Side-chain swaps in an antibody Fv modelled against cystatin B

Target, cystatin B from Anas: MLCGGASATKPATSETQKIADEVKPQLEEKEGKTFDVFTAVEYKTQVVAGTNYFIKVHVGNDEFVHLRVFKSLPHENKPLSLHGYQSSKLKHDELTYF

Starting Fv: VH: DVQLQESGPSLVKPSQTLSLTCSVTGDSVKRRSWSWIRKFPGNRLEYMGFVDSKGKTYYNPSLKSRISITRDTSKNQYYLDLNSVTTEDTATYYCANRNLYYWGQGTLVTVSA VL: DIVLTQSPATLSVTPGNSVSLSCRASQSIDFVLHWYQQKSHESPRLLIKYADIRESGIPSRFSGSGSGTDFTLSINSVETEDFGMYFCQQPLGDPYTFGGGTKLEIK

This is the structural model for those sequences.
């Protein structure tokens, strides 16, 4: 019944890549491995008390991960935080709200 | 910190196989993808190929079946073999990780009769 | 193969002046282009990744711009240590390819 402040899925930009790169170390720690390929391909946003970014990232070998990255409100000046992720995704798996 | 160092002969005769070793410290060869790049006289760079963390290889089609990239995870090394070399294979050879953030110092290999 | 064409091949500049180096791709590579500097007898050094993200430790006088097929590396107020070769590189298509390079030299 209620709709969130969600956006359509958009192609990644270098700004999207910058967001992904900022949380890459957090993902690598949680996964216990390094990613030699980490290219953002698309994203969408959700307005909360801040903004959630849902980013599809290509990690090589036709494998993808979906990230949920929280960006706090501007006046809070907090670093980006990886709040969730889904590994072992495929190219055509749609970004969801998770 | 990840460091890479090339080693091998500096002179190879035409028709022979060029063989180089890359020694990796500061990371495990098993855990990343590792590549070879060469720079020709005249400053042209060519990405030759890589071996991934599962040992699978990708080779630049320009090198066809002449190239082989292998690894020895127990020695933390990976290798380049380039068969049937000609003087046109004279270049500085670099090892690097797949996405080219870490580079070795390079080694000049001259192919000459 | 994705061809990267760099221009000019050589760029002569007096230190203190600003320059722009061009890299053009034969097909769209979105934002996925890296810039490298190589001085004599050194390994290539990553300057800019993903068209406009400056690598850690790179001076702010270096900047990148562009997307699609047209990319620019800008150096504001060139310093004597900046002279050398500059290469663009794309890791989007297989094989990875480099531009032919631009030599930055003192005027």

The site includes a target helix (Ser14, Gln17, Lys18, Asp21), a strand (Thr39, Ala40) and loop residues (Ala12, Thr13, Thr34, Asp36, Val37, Phe38). At the start, VL faces the helix and the residues just before it, while VH meets the loop around Asp36. Numbering is sequential along each chain. Binder residues carry VH or VL, and residues without a chain label belong to the target. Every structure and binding effect described here is computed, not measured.

The first variant swaps VH Arg32 to Lys and VL Phe31 to Leu. The arginine rests on Thr34 and Asp36, forming a salt bridge with the latter, and the phenylalanine covers Ala12, Thr13, Ser14 and Gln17. The variant is predicted to bind less tightly than the starting design, which remains the working design. No reliable pose emerges. Lysine keeps the charge with less reach and leucine lacks a flat ring, so either could loosen the fit.

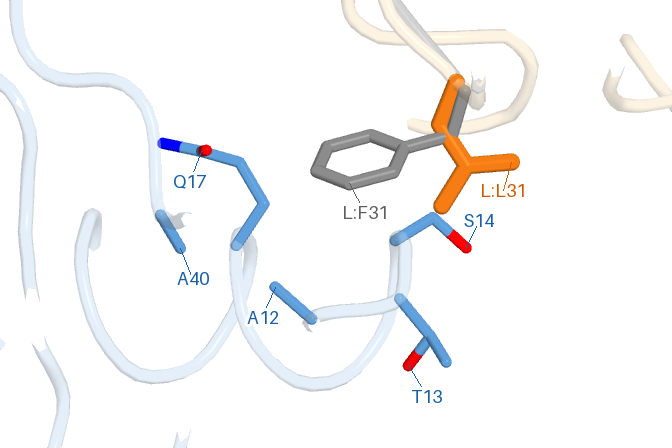
VL Phe31 to Leu, overlaid on the earlier pose near Ala12, Thr13, Ser14 and Gln17, with the old side chain gray, the new one orange and target residues blue. These views use one predicted model apiece and draw its polar contacts as dashes; the description keeps to bonds found in a majority of the models.

The next variant swaps VL Phe31 to Tyr and VL Tyr50 to Trp. Both original rings lie against Gln17. In silico this looks like an upgrade, and it becomes the working design. VL Tyr31 keeps the phenylalanine's packing and adds hydrogen bonds to Gln17 and the Ala40 backbone. VL Trp50 packs against Gln17 and Thr39 and hydrogen bonds to Asp21, while VL Ile53 loses touch with Gln17. Aromatics bearing polar groups plausibly suit this partly polar surface, though the credit cannot be divided between them.

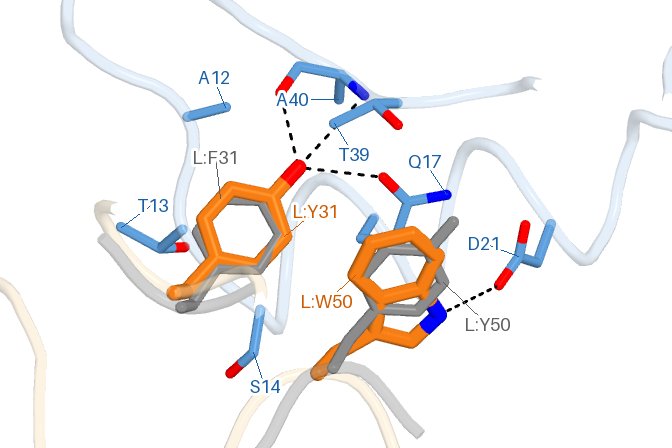
VL Phe31 to Tyr and VL Tyr50 to Trp, with Gln17, Asp21, Thr39 and Ala40.

VH Arg31 to Lys, VH Ser33 to His and VH Arg98 to Asp are tried together. In the working design, the VH Arg31 backbone hydrogen bonds to Thr34, VH Ser33 bonds to Asp36 through both backbone and side chain, and VH Arg98 lies against Asp36 and Val37. The computed result is a large loss in affinity, and the swaps are dropped. The complex cannot be placed with confidence. A new carboxylate may be repelled by Asp36, and histidine may crowd the space that serine fits.

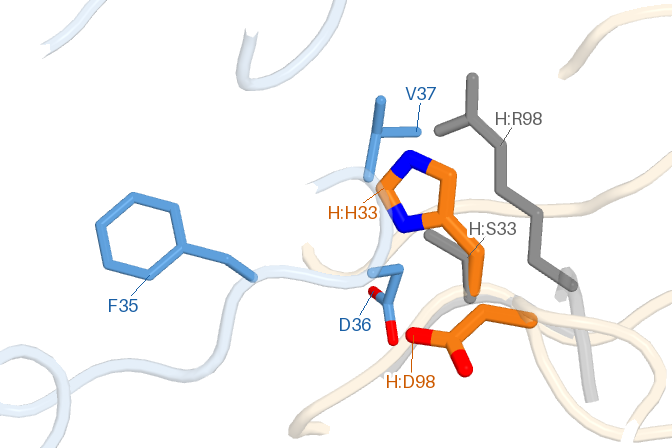
VH Arg98 to Asp and VH Ser33 to His, overlaid on the earlier pose beside Asp36 and Val37.

Another variant swaps VH Arg32 to Ile and VH Arg98 to Trp, replacing the salt-bridge partner of Asp36 and the side chain that lies along Asp36 and Val37. It is predicted to bind far less tightly than the working design and is set aside. Its pose is uncertain, but exchanging positive charges for hydrophobic groups could leave Asp36 poorly compensated.

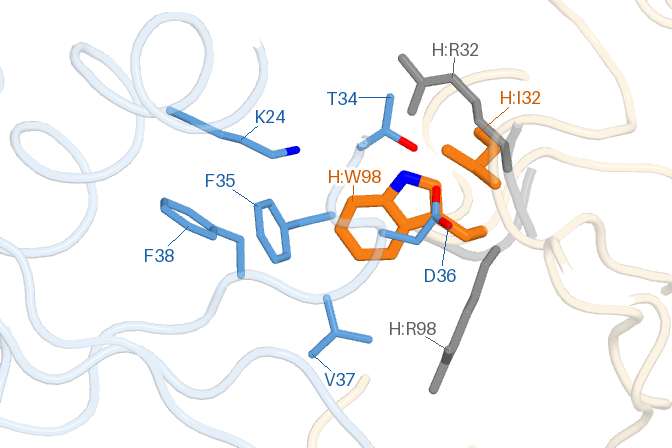
VH Arg98 to Trp and VH Arg32 to Ile, overlaid on the earlier pose near Thr34, Asp36 and Val37.

VH Asn99 to Thr comes with VL Ile53 to Leu. The asparagine now only grazes Asp36, and the isoleucine sits against Ser14 and Lys18. Checked computationally, the pair looks like an improvement, and both swaps enter the working design. VH Thr99 packs against Val37, while VL Leu53 keeps the same partners as isoleucine. Threonine's methyl group may suit the valine, or leucine's branching may fit the helix better.

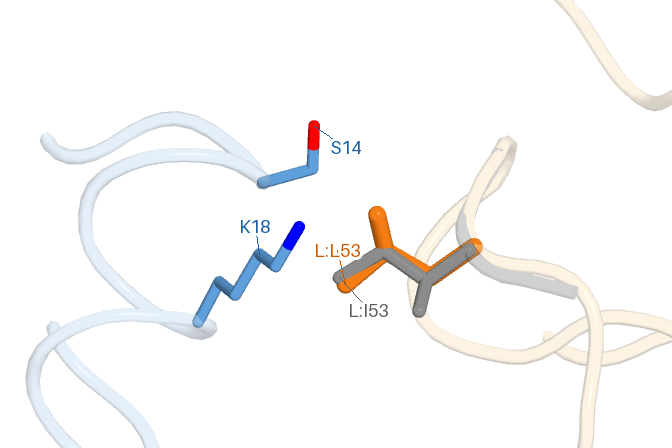
VL Ile53 to Leu, with Ser14 and Lys18.

The following variant swaps VH Arg31 to Leu, VH Arg98 to Ser and VL Leu53 to Met. These positions supply the backbone bond to Thr34, packing on Val37, and packing on Ser14 and Lys18, respectively. The prediction is a large drop in affinity, so none is kept. No dependable pose is found. Serine is probably too short to replace the arginine against Val37, although the other swaps may contribute.

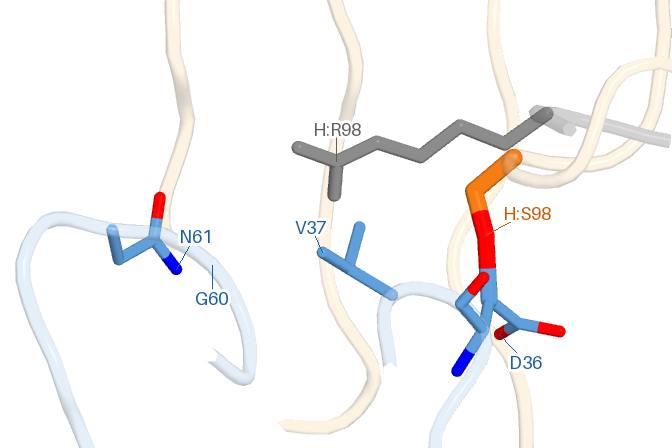
VH Arg98 to Ser, with Asp36, Val37, Gly60 and Asn61.

VH Arg31 to Asn is paired with VH Arg98 to Tyr, again changing the residues that meet Thr34 and Val37. This variant is expected to bind much less tightly, and the working design stands. The model offers no trustworthy arrangement. Acidic, small polar and aromatic replacements for VH Arg98 have now all accompanied large predicted losses, which suggests a need for its long, positively charged side chain, though it is never changed alone.

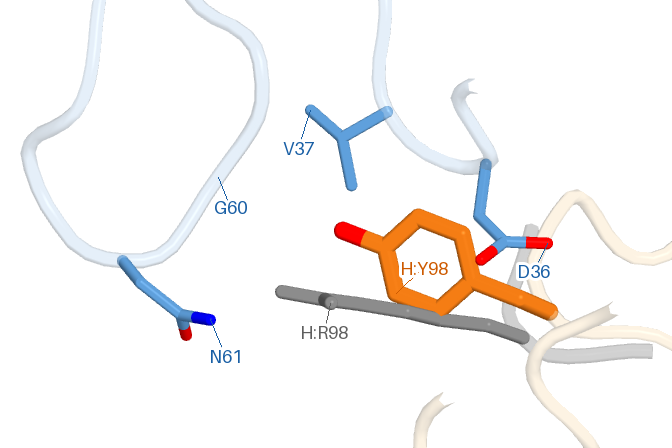
VH Arg98 to Tyr, overlaid on the earlier pose near Asp36 and Val37.

Next come VH Thr99 to Leu, VL Tyr31 to Trp and VL Trp50 to Arg. The threonine touches Val37, the tyrosine covers Ala12 to Ser14 and bonds to Gln17 and Ala40, and the tryptophan rests on Gln17 and Thr39. In silico this looks like a major downgrade, and it is discarded. The new contacts cannot be resolved. Tryptophan at VL 31 lacks the hydroxyl and may be too bulky, while arginine at VL 50 gives up a broad ring.

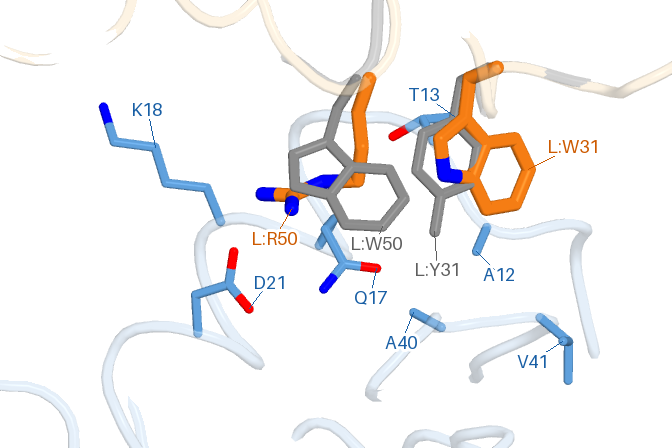
VL Tyr31 to Trp and VL Trp50 to Arg, overlaid on the earlier pose near Gln17, Asp21 and Ala40.

A related variant swaps VH Thr99 to Met, VL Tyr31 to Trp and VL Trp50 to His, altering the same contacts with Val37, Gln17 and their neighbours. Modelling gives a large loss in affinity, and the working design is unchanged. Again no pose is credible. Tryptophan at VL 31 is common to both variants, but both also lengthen VH 99 and remove VL Trp50, so the cause stays open.

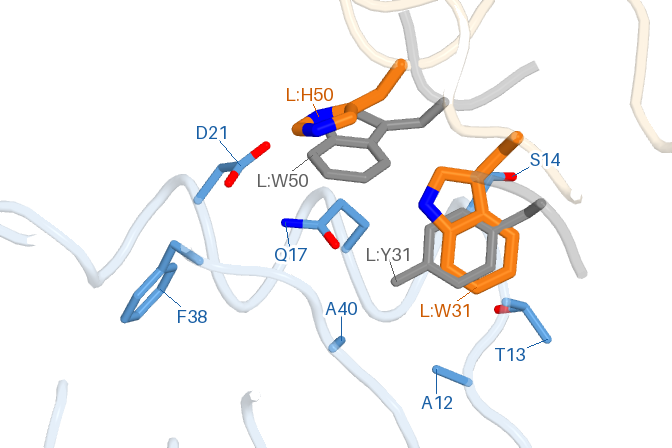
VL Tyr31 to Trp and VL Trp50 to His, with Ala12, Gln17, Asp21 and Ala40.

VH Arg32 to Tyr, VH Ser33 to Ala and VL Leu53 to Phe are combined. At this stage the arginine only brushes Thr34 and Asp36, the serine hydrogen bonds to Asp36, and the leucine lies on Ser14 and Lys18. The variant is predicted to bind far more weakly and is not retained. With no settled pose, the reason is unclear, but either new ring might crowd the interface, and a charge near Asp36 is lost.

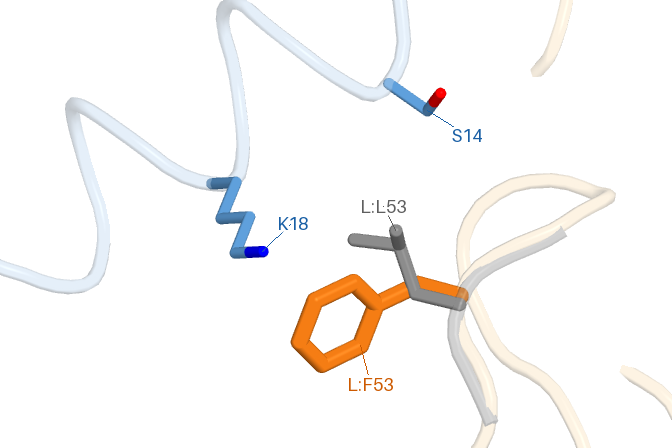
VL Leu53 to Phe, overlaid on the earlier pose beside Ser14 and Lys18.

The next swaps are VH Asp52 to Asn, VL Asp30 to Gln and VL Ala51 to Leu. VH Asp52 skims Asn61, and the other two have no consistent contact with the target. The computation shows an upgrade, and all three join the working design. VL Leu51 lightly touches Ser14, while VH Asn52 and VL Gln30 hold no lasting contact. The contacts do not explain the gain, though removing negative charge near the interface may help.

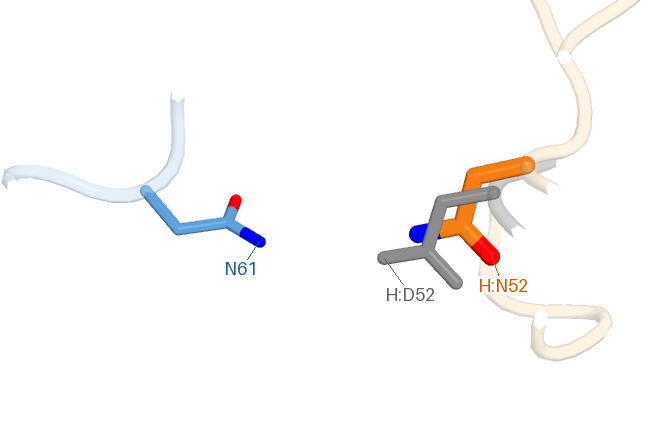
VH Asp52 to Asn, with Asn61.

VH Ser33 to Ala is then paired with VH Lys56 to Ser. VH Ser33 packs against Asp36 and bonds to it through backbone and side chain, whereas the lysine has no regular target partner. Predicted affinity is essentially unchanged, and the working design stays as it is. VH Ala33 keeps the backbone bond and the packing, and VH Ser56 remains out of contact. The hydroxyl at VH 33 therefore appears dispensable.

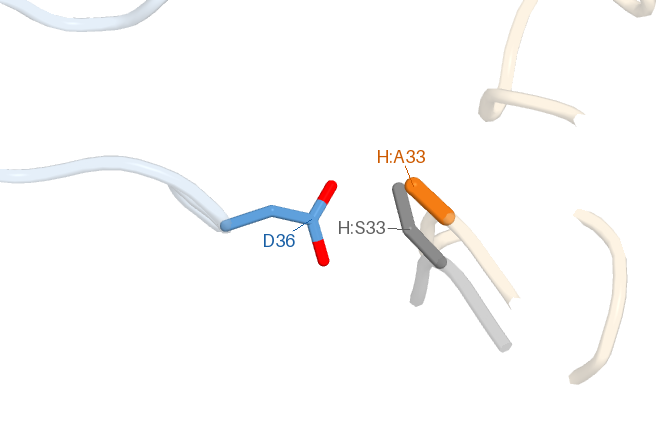
VH Ser33 to Ala, with Asp36.

Another variant swaps VL Tyr31 to Gly and VL Asp52 to Glu. The tyrosine spans the patch from Ala12 to Gln17 and reaches Ala40, and the aspartate hydrogen bonds to Ser14. It is predicted to bind far less tightly and is rejected. No convincing pose forms. Glycine removes the whole ring, which probably accounts for much of the loss, and the longer glutamate may overshoot Ser14.

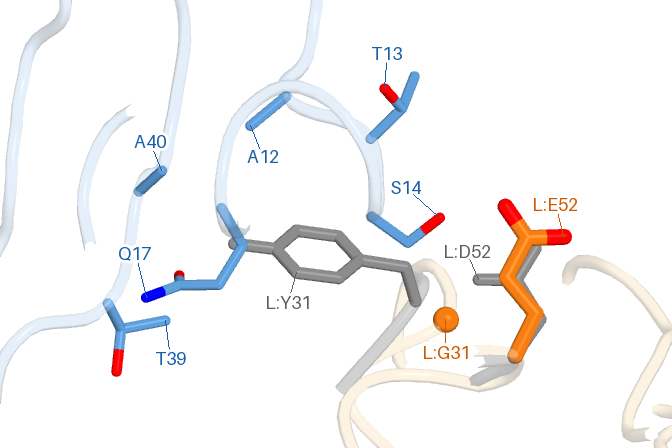
VL Tyr31 to Gly and VL Asp52 to Glu, overlaid on the earlier pose near Ser14, Gln17 and Ala40.

VH Ser33 to Ala returns alongside VL Val32 to Phe. The serine bonds to Asp36, and the valine makes only glancing contact with Thr39. In silico this looks like a downgrade, and neither swap is adopted. VH Ala33 again keeps its backbone bond and packing, VL Phe32 packs against Thr39, and VH Arg98 gains contact with Asp36. Since the alanine was tolerated in the variant with VH Ser56, the phenylalanine is the likelier cause, perhaps through crowding that outweighs its added contact.

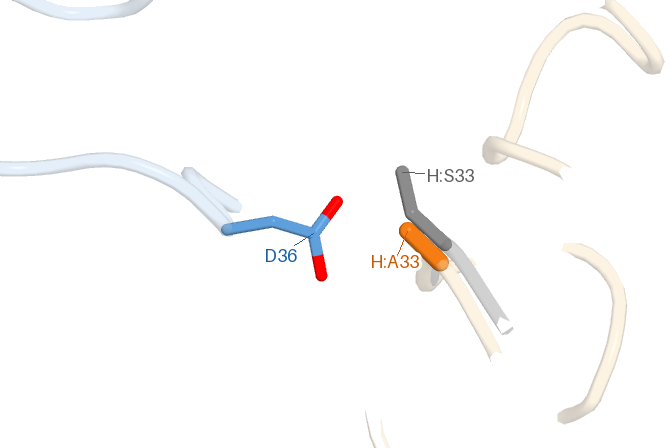
VH Ser33 to Ala, shown beside Asp36.

VH Arg31 to Pro is tried with VL Tyr31 to His. The arginine's backbone bonds to Thr34, and the tyrosine bonds to Gln17 and Ala40 while covering Ala12 to Ser14. The model gives a loss in affinity, so the working design is kept. VH Pro31 loses the backbone bond and merely brushes Thr34 and Asp36. VL His31 retains the packing and the Gln17 bond but not the bond to Ala40. VL Gln30 gains a bond to the Val41 backbone and VL Val32 packs on Thr39, apparently too little to offset the lost bonds.

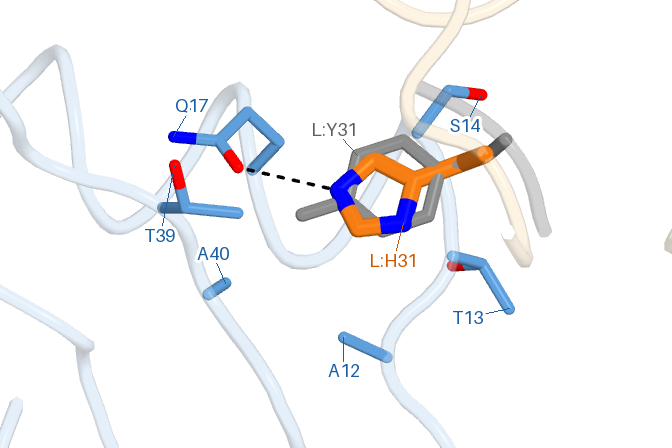
VL Tyr31 to His, with Ala12, Ser14, Gln17 and Ala40.

VH Arg31 to Gln comes with VH Thr99 to Pro. The arginine makes its backbone bond to Thr34, and the threonine by now just grazes Asp36. This variant is expected to bind less tightly than the working design and is left behind. VH Gln31 preserves the bond, VH Pro99 still grazes Asp36, and VH Arg98 adds packing on Asp36. These contacts do not account for the loss, which may reflect the missing charge or proline's constraint on the loop.

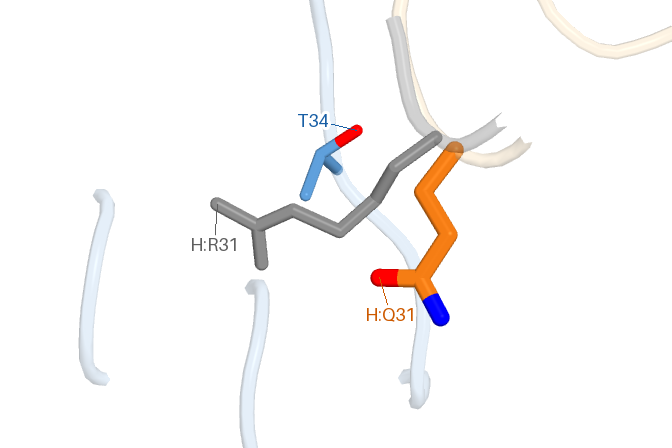
VH Arg31 to Gln, with Thr34.

VL Asp52 to His is paired with VL Leu53 to Gln. The aspartate hydrogen bonds to Ser14, and the leucine now rests on Lys18 alone. Checked computationally, the pair looks like a downgrade and is not carried forward. VL His52 touches Ser14 without bonding to it. VL Gln53 bonds to the side chain and backbone of Ser14 but leaves Lys18, and the VL Trp50 backbone also bonds to Ser14. These neutral hydrogen bonds seem a poor trade for a charged acceptor and nonpolar packing.

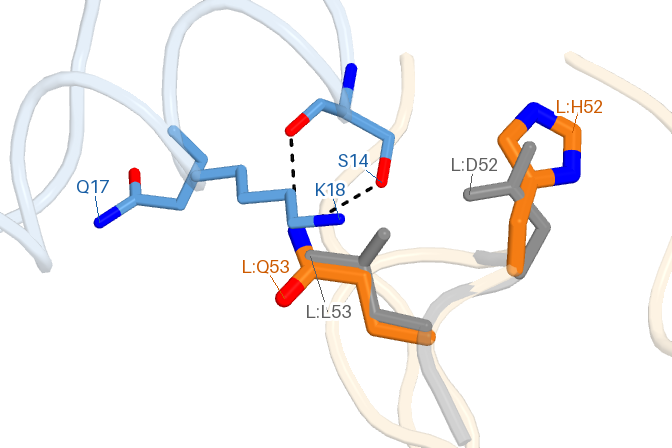
VL Asp52 to His and VL Leu53 to Gln, with Ser14, Gln17 and Lys18.

The best design overall carries VH Asp52 to Asn and Asn99 to Thr, with VL Asp30 to Gln, Phe31 to Tyr, Tyr50 to Trp, Ala51 to Leu and Ile53 to Leu. It is predicted to bind far more tightly than the starting Fv, and its modelled interface is moderately confident.

Final Fv: VH: DVQLQESGPSLVKPSQTLSLTCSVTGDSVKRRSWSWIRKFPGNRLEYMGFVNSKGKTYYNPSLKSRISITRDTSKNQYYLDLNSVTTEDTATYYCANRTLYYWGQGTLVTVSA VL: DIVLTQSPATLSVTPGNSVSLSCRASQSIQYVLHWYQQKSHESPRLLIKWLDLRESGIPSRFSGSGSGTDFTLSINSVETEDFGMYFCQQPLGDPYTFGGGTKLEIK

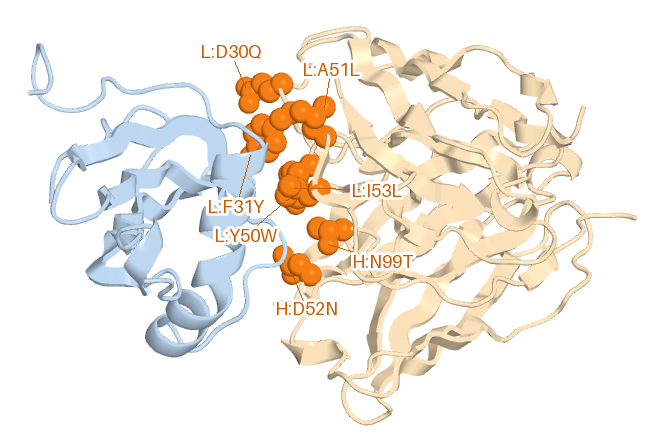
The whole final complex, with the target pale blue, the binder pale orange and side chains that differ from the start as orange spheres.

On the helix side of this target, the predictions favor aromatic rings with polar groups around Gln17. Tyrosine at VL 31 covers Ala12 to Ser14 and bonds to Gln17 and the Ala40 backbone. Tryptophan at VL 50 packs on Gln17 and Thr39, although its early bond to Asp21 does not persist. Beside them, the favored residues are a short acidic acceptor at VL 52 for Ser14 and leucine at VL 53 against Lys18.

On the loop side, the predictions favor backbone hydrogen bonds from VH 31 to Thr34 and from VH 33 to Asp36, a small side chain at VH 33, and arginine at VH 98 against Val37. They disfavor removing the VH arginines near Asp36, placing proline at VH 31 or 99, adding bulk at VL 32, and replacing either VL ring with the alternatives tried. Because every variant combines swaps, these position-level preferences are inferences, and added contacts alone do not ensure tighter predicted binding.